# Side-chain swaps in a minibinder against an Amycolatopsis nuclear transport factor 2 family protein

Target sequence: MSAESARWAIQDLIMTYAARIDAGDLAGVGELFREGTLHSGGGRSGREAVENWFRDILIIHPDGTPRTRHVTTNVRIAPGEDTASAHSYFTVFQAAEDFPLQPIAAGHYDDRFVRRGGEWLFAERTPVLQLTGDLTRHLRMDVVRAAGAGR

Starting binder, 67 residues: SSSFIDEQLRLIVINQAQHIARDLGSPEARQLLIRIINSDDDDEFIELVDEFADRFLEEFRRRRRRR

Co-folded model of the target and the binder:
């Protein structure tokens, strides 16, 4: 596979993650990690673990979505032959009832990818939250119980 | 044992508690928030957050419904 083709496939994975979260398609987010690990609240490996983690931590609003826009920028991709890495910024915007459109979180992703059977997949994603606004309409407070329940 | 609550989770929970305590203007919520911020032990952290939620989350939600 060419470096250009790998770069496009990896960019599509990165954009799809954000789009699926914002749509409330948590099963679809889990699918992106069917052979990988999301390092959020500890390691979550595989489709079901990632989906369940997001169901545990996200506030889903009446329209079936988290009412967010995950905006990914400053994307740098270093493709290899069968592995790749990426670093990017995220900014999360949210609007909800009595909560005007505003940024609620910013940070970066450290990503690793693997090519399996000609297909690029997430191997690891590590979100690093750096700047916070008001997260009270986005993330559930009992997330720490969810992190501890698997012990 | 090793920590099972990473720093990102602690940051998220502390952010929530900070906003709730500020909105309520409650000295009791602020005092519990300080204990949450300073907790080094994961089990203690979970217990303190559970107490914070039990005591203050319903009032926070009620106030926001009136706005």
């Amino acid at each position: 596979m060419s470096a250009e083709s790998a770069r496009w496939a990896i960019q599509d994975l990165i954009m799809t993650y954000a789009a699926r979260i914002d749509a409330g398609d948590l099963a679809g987010v889990g699918e992106l990690f069917r052979e990988g690990t999301l390092h959020s609240g500890g390691g979550r490996s595989g489709r079901e673990a990632v989906e369940n983690w997001f169901r545990d931590i996200l506030i889903i609003h009446p329209d079936g979505t988290p009412r967010t826009r995950h905006v990914t920028t400053n994307v740098r991709i270093a493709p290899g032959e069968d592995t790749a890495s990426a670093h990017s910024y995220f900014t999360v915007f949210q609007a909800a009832e009595d909560f005007p459109l505003q940024p609620i979180a910013a940070g970066h992703y450290d990503d690793r990818f693997v090519r399996r059977g000609g297909e690029w997949l997430f191997a690891e994603r590590t979100p690093v939250l750096q700047l916070t606004g008001d997260l009270t309409r986005h993330l559930r407070m009992d997330v720490v119980r969810a992190a501890g329940a698997g012990r | 044992s090793s920590s099972f609550i990473d720093e990102q989770l602690r940051l998220i929970v502390i952010n929530q508690a900070q906003h709730i305590a500020r909105d309520l203007g409650s000295p009791e919520a602020r005092q519990l928030l300080i204990r949450i911020i300073n907790s080094d032990d994961d089990d203690e952290f979970i217990e303190l957050v559970d107490e914070f939620a039990d005591r203050f989350l319903e009032e926070f939600r009620r106030r926001r419904r009136r706005r």

The site runs from a target strand around Leu129, through a loop spanning Gly133 to Arg140, into a helix bearing Met141, Val144 and Arg145. It offers hydrophobic side chains, exposed backbone and several charges. The binder meets it mainly with helices 1 and 3. All structures and binding outcomes here are computational predictions, not measurements. Each step applies one or more swaps to the incumbent, the best design so far, and is judged against it.

## 1. L9V

L9V is predicted to bind about as well as the incumbent and is not kept. In binder helix 1, Leu9 rests against target Gly41, Trp53 and Val143. The shorter valine meets Val143, Val144 and Ala147, apparently an even trade of nonpolar contacts.

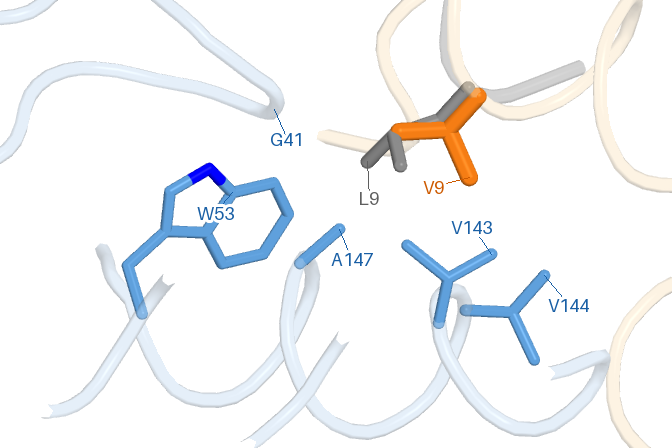
L9V, with the old side chain in gray, the new in orange, and target Gly41, Trp53, Val143, Val144 and Ala147 in blue. Here and below, any dashes link polar atoms that lie close in one sampled model; the text counts only contacts that most of the models share.

## 2. I12N

With I12N, predicted binding is far worse, so the incumbent stays. Binder Ile12 lies against target Leu129 and Leu139, whereas the variant cannot be placed reliably. A polar amide probably suits this hydrophobic patch poorly.

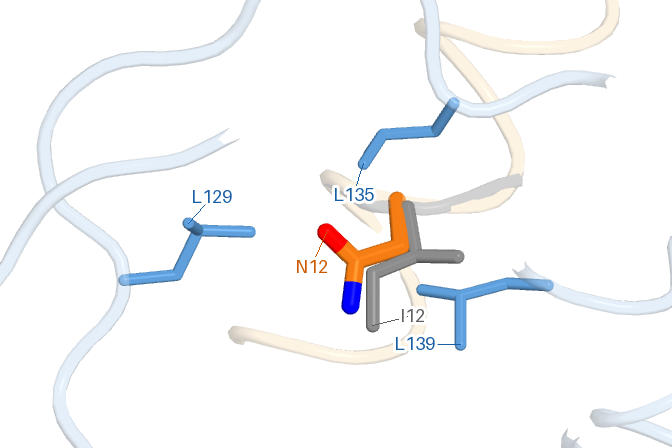
I12N overlaid on the earlier pose, with target Leu129, Leu135 and Leu139.

## 3. S2D

S2D leaves predicted binding essentially unchanged and is dropped. Ser2, in the binder's opening loop, only grazes target Arg151, and aspartate finds no lasting partner despite its complementary charge.

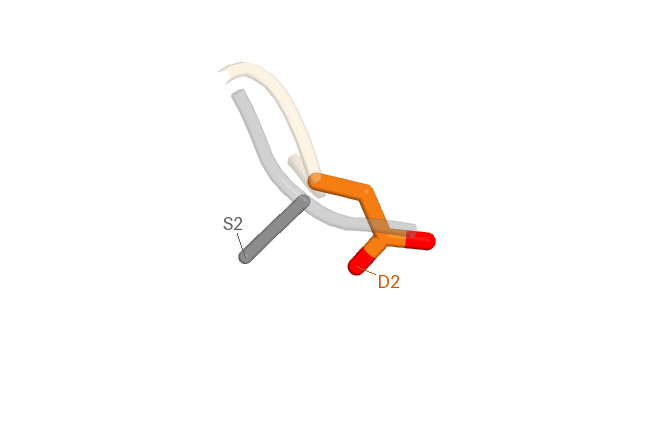
S2D, with no target residue near enough to draw.

## 4. Q16L

Q16L is predicted to bind far better and becomes the incumbent. In binder helix 1, Gln16 touches target Leu135 and Thr136 and hydrogen-bonds to the backbone of Thr136 and Leu139. Leucine gives up those bonds, keeps the packing and adds Met141. Burying a nonpolar side chain here seems worth more than the hydrogen bonds.

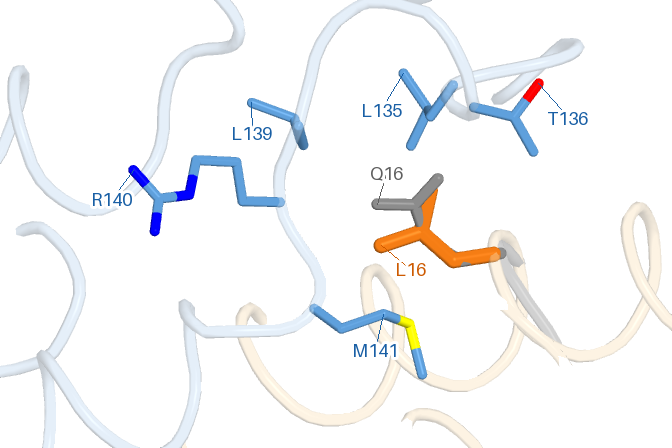
Q16L among target Leu135, Thr136, Leu139 and Met141.

## 5. D6T + L16R + F52I + A53F

D6T + L16R + F52I + A53F is predicted to bind far worse and is discarded. Binder Leu16, Phe52 and Ala53 all contact target Met141, while Asp6 only brushes the target. The variant has no reliable pose. Arginine's charge in this nonpolar cluster is a plausible cause, but no swap is isolated.

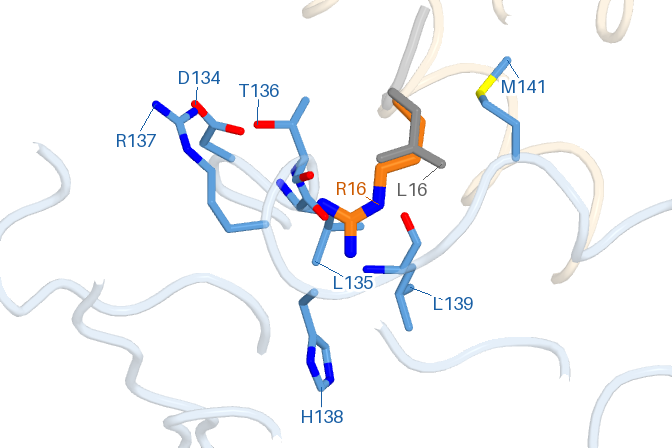
L16R overlaid on the earlier pose, with target Asp134 through Leu139 and Met141.

## 6. N15S + H19N + F60Y

Predicted binding is worse with N15S + H19N + F60Y, and the incumbent stands. Binder Asn15 hydrogen-bonds to target Thr132 and the backbone of Gly133 and Leu135; serine retains only the Gly133 bond. Binder Asn19 keeps histidine's contact with target Asp134 but loses Thr136, which Tyr60 also touches less than Phe60 does. Together the swaps seem to loosen the hold on the target loop.

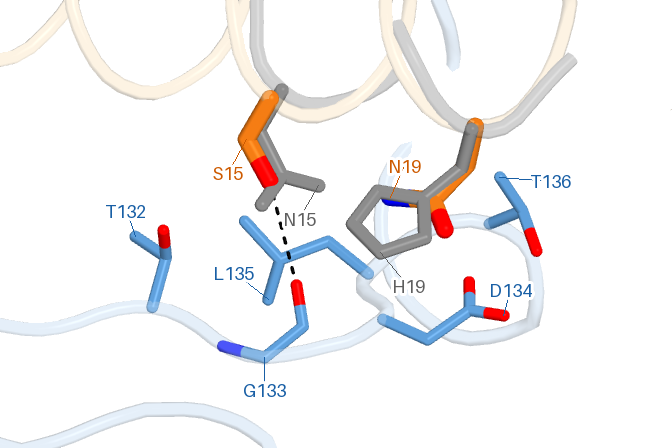
N15S + H19N beside target Thr132 through Thr136.

## 7. L9T

L9T is predicted to bind better and is carried forward. Binder residue 9 leaves target Gly41 and Trp53, keeps Ala147 and picks up Val143, while binder Val13 loses its packing against Val144. Similarly sized valine makes no difference in step 1, so the hydroxyl may matter, but the contacts do not show how.

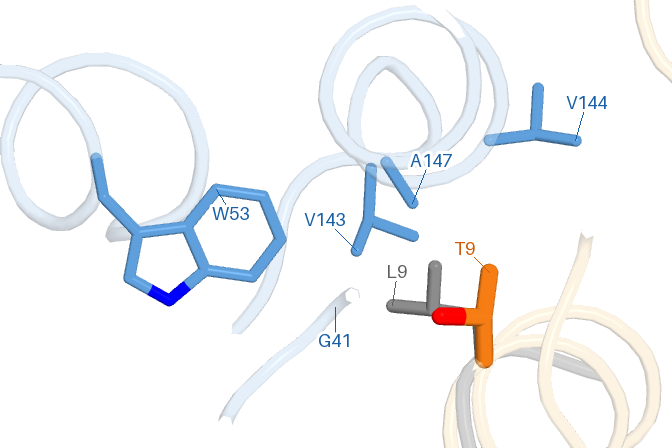
L9T with target Gly41, Trp53, Val143, Val144 and Ala147.

## 8. S3A + F4L + I20A + I46F

S3A + F4L + I20A + I46F gives far worse predicted binding and is rejected. In binder helix 3, Ile46 lies on target Val144 and Arg145; phenylalanine meets Ala149 instead, and binder Phe45 and Val49 lose Val144. Binder Ala3 and Leu4 only skim target Arg151, Phe4's packing partner, and Ala20 has no steady contact. The larger ring may disturb helix 3's fit, though its share is uncertain.

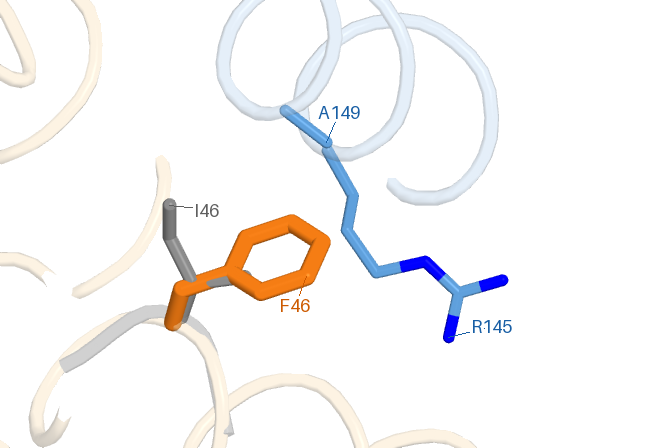
I46F with target Arg145 and Ala149, the old binder overlaid on the new pose.

## 9. S3Y + F4H + Q8N + V13G

S3Y + F4H + Q8N + V13G is predicted to bind better, making it the incumbent. Binder Tyr3 gains packing against target Gly148 and Ala149, while His4 loses Phe4's contact with Arg151. Binder Asn8 hydrogen-bonds to the target backbone at both Pro127 and Leu129, where glutamine bonds only to Leu129. Binder Gly13, like valine, makes little contact. The added packing and bond may both help, but their effects cannot be separated.

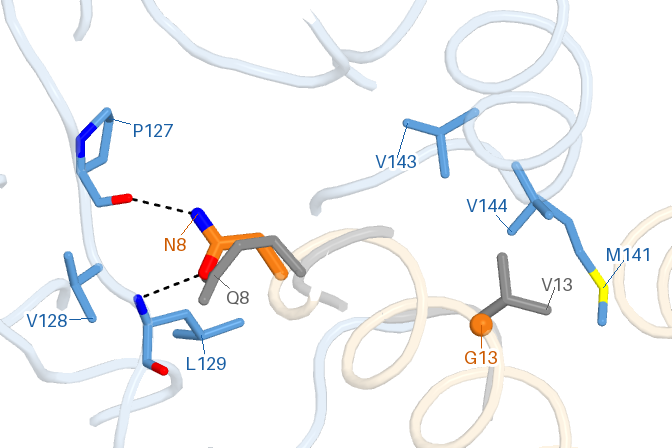
Q8N + V13G with target Pro127 through Leu129, Met141, Val143 and Val144.

## 10. Q18R + I46V + A53K

Predicted binding improves with Q18R + I46V + A53K, and all three swaps are kept. Binder Lys53 preserves alanine's contact with target Met141 and adds a salt bridge to Asp142. Binder Val46 keeps target Arg145 but loses Val144, and residue 18 has no steady contact in either form. The salt bridge is a plausible contributor, untested alone.

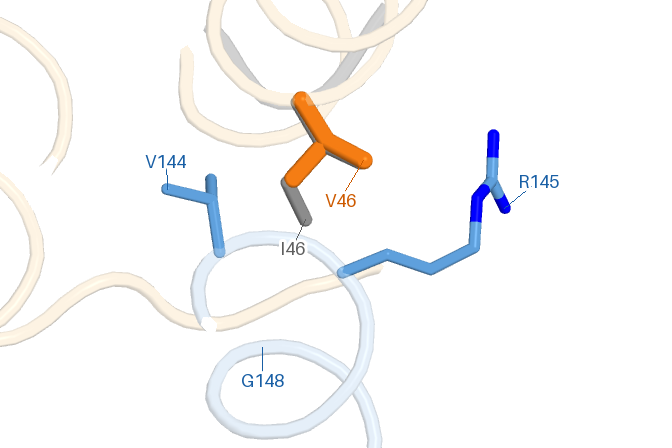
I46V beside target Val144, Arg145 and Gly148.

## 11. G13I

G13I is predicted to bind worse, so glycine stays. Binder Gly13 only grazes target Val144, whereas isoleucine presses on Met141, Val143 and Val144. However, binder Tyr3 loses target Arg145, Thr9 loses Val144, and His4 loses a backbone hydrogen bond to Gly148. The added bulk may nudge the target helix away from these partners.

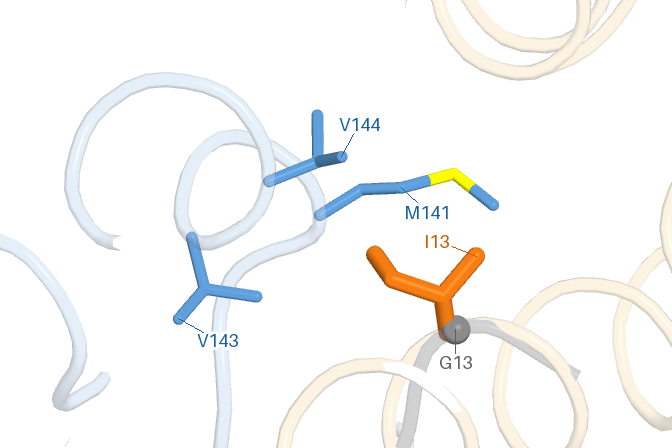
G13I facing target Met141, Val143 and Val144.

## 12. L11T + I12H + I20F + E47N

L11T + I12H + I20F + E47N is predicted to bind far worse and is set aside. In the incumbent, Leu11 and Ile12 cover target Leu129, Glu47 pairs with target Arg145, and Ile20 is peripheral. No dependable pose emerges for the variant. A polar residue at position 12 echoes step 2, although the other swaps may contribute.

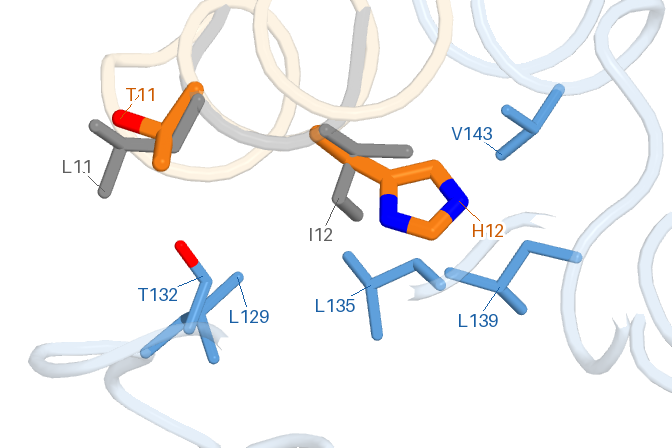
I12H + L11T overlaid on the earlier pose, near target Leu129, Thr132, Leu135 and Leu139.

## 13. F52D

F52D makes predicted binding far worse and is not kept. Phe52, in binder helix 3, sits against target Met141; aspartate holds no steady contact. The pose shifts, and binder Leu16 loses target Leu135 and Met141, although binder Arg22 gains a salt bridge to target Asp134. The ring likely supports the whole hydrophobic cluster.

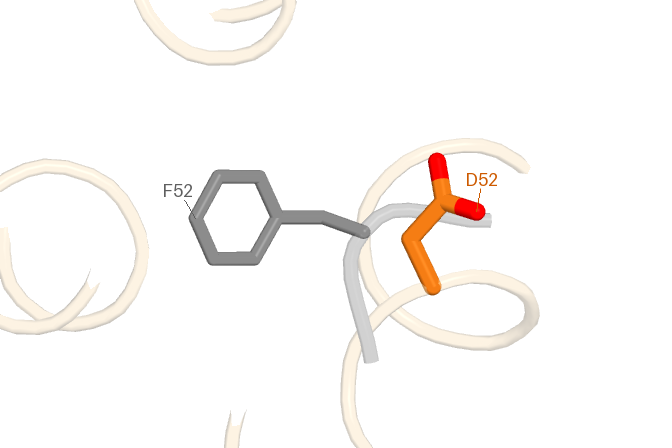
F52D, the old binder overlaid on the new pose, with no target residue near enough to draw.

## 14. S2R + I5V + E47D + D50E

S2R + I5V + E47D + D50E is predicted to bind much like the incumbent, which remains. Binder positions 47 and 50 lose their salt bridges to target Arg145, though Glu50 still touches it while approaching the like-charged Asp142. Binder positions 2 and 5 stay marginal. The bridges seem dispensable, unless other changes compensate.

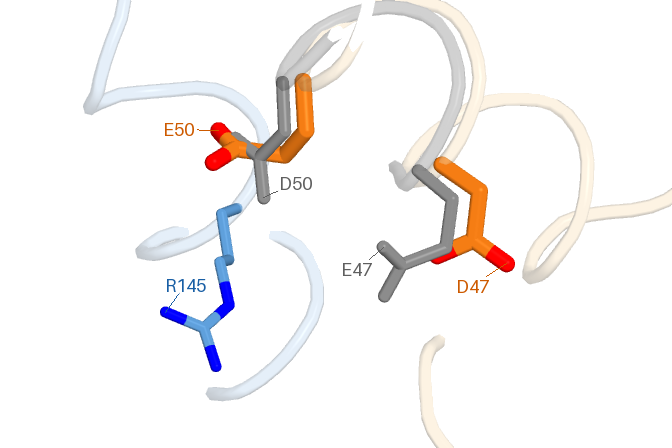
D50E + E47D beside target Arg145.

## 15. L11P + I12L + L16Y + K53D

Predicted binding is far worse for L11P + I12L + L16Y + K53D, which is discarded. The original residues engage target Leu129, Leu139, Met141 and Asp142, among others, and the variant's placement is uncertain. Proline could break helix 1, leucine or tyrosine could fit badly, and aspartate could repel Asp142.

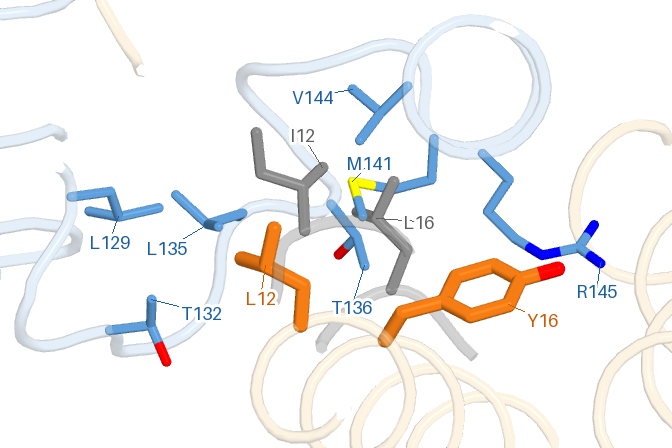
L16Y + I12L overlaid on the earlier pose, near target Leu129, Leu135, Thr136 and Met141.

## 16. R64E

R64E makes no clear difference to predicted binding and is not adopted. Near the end of binder helix 3, glutamate replaces a like-charge encounter with target Arg137 by a salt bridge. Water may screen this pair enough to blunt the benefit.

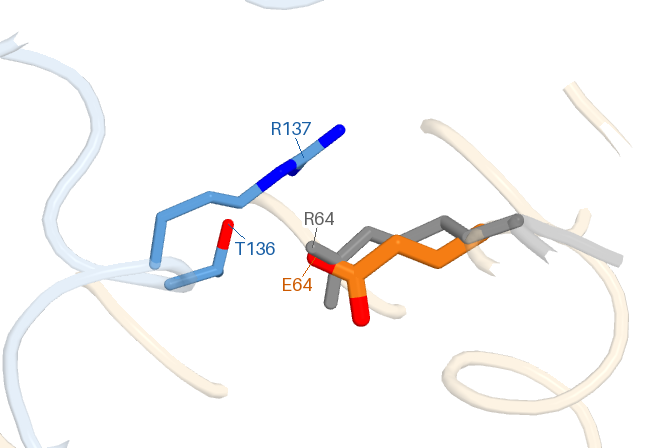
R64E with target Thr136 and Arg137.

## 17. E47D

E47D is predicted to bind about equally well, leaving the incumbent in place. Either acid at this helix 3 position forms a salt bridge with target Arg145, so side-chain length seems unimportant.

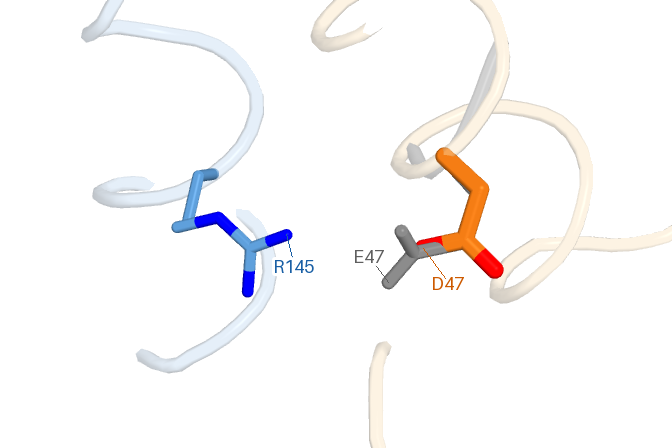
E47D beside target Arg145.

## The final design and what the target favors

The best design comes from step 10 and is predicted to bind far better than the start, with a confidently modelled interface. It carries S3Y + F4H + Q8N + L9T + V13G + Q16L + Q18R + I46V + A53K.

Final sequence: SSYHIDENTRLIGINLARHIARDLGSPEARQLLIRIINSDDDDEFVELVDEFKDRFLEEFRRRRRRR

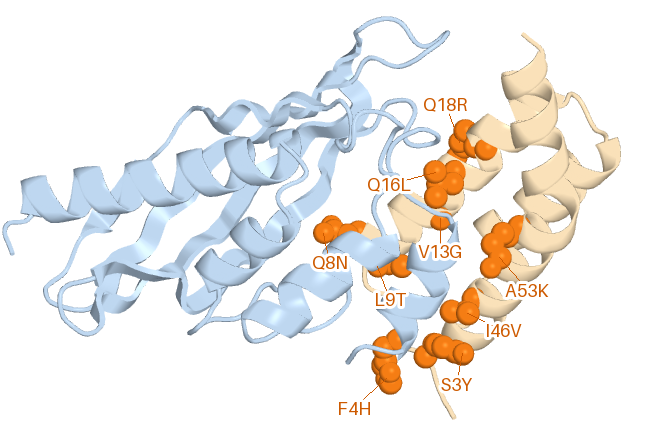
The final complex, with the target pale blue, the binder pale orange and side chains that differ from the start as orange spheres.

The predictions favor a hydrophobic center: binder Ile12 against target Leu129 and Leu139, and binder Leu16 and Phe52 around target Met141. Facing the target helix, they prefer threonine to leucine at binder position 9, and glycine to isoleucine at 13.

On the weaker evidence of combined swaps, they also favor binder asparagines at 8 and 15 that bond to target backbone, Tyr3 against the target helix, a modest aliphatic residue at 46, and Lys53 beside target Asp142. Adjusting charge pairs with target Arg137 or Arg145 changes little. The main things to avoid are polar or charged side chains at binder positions 12, 16 and 52, and added bulk at 13 and possibly 46.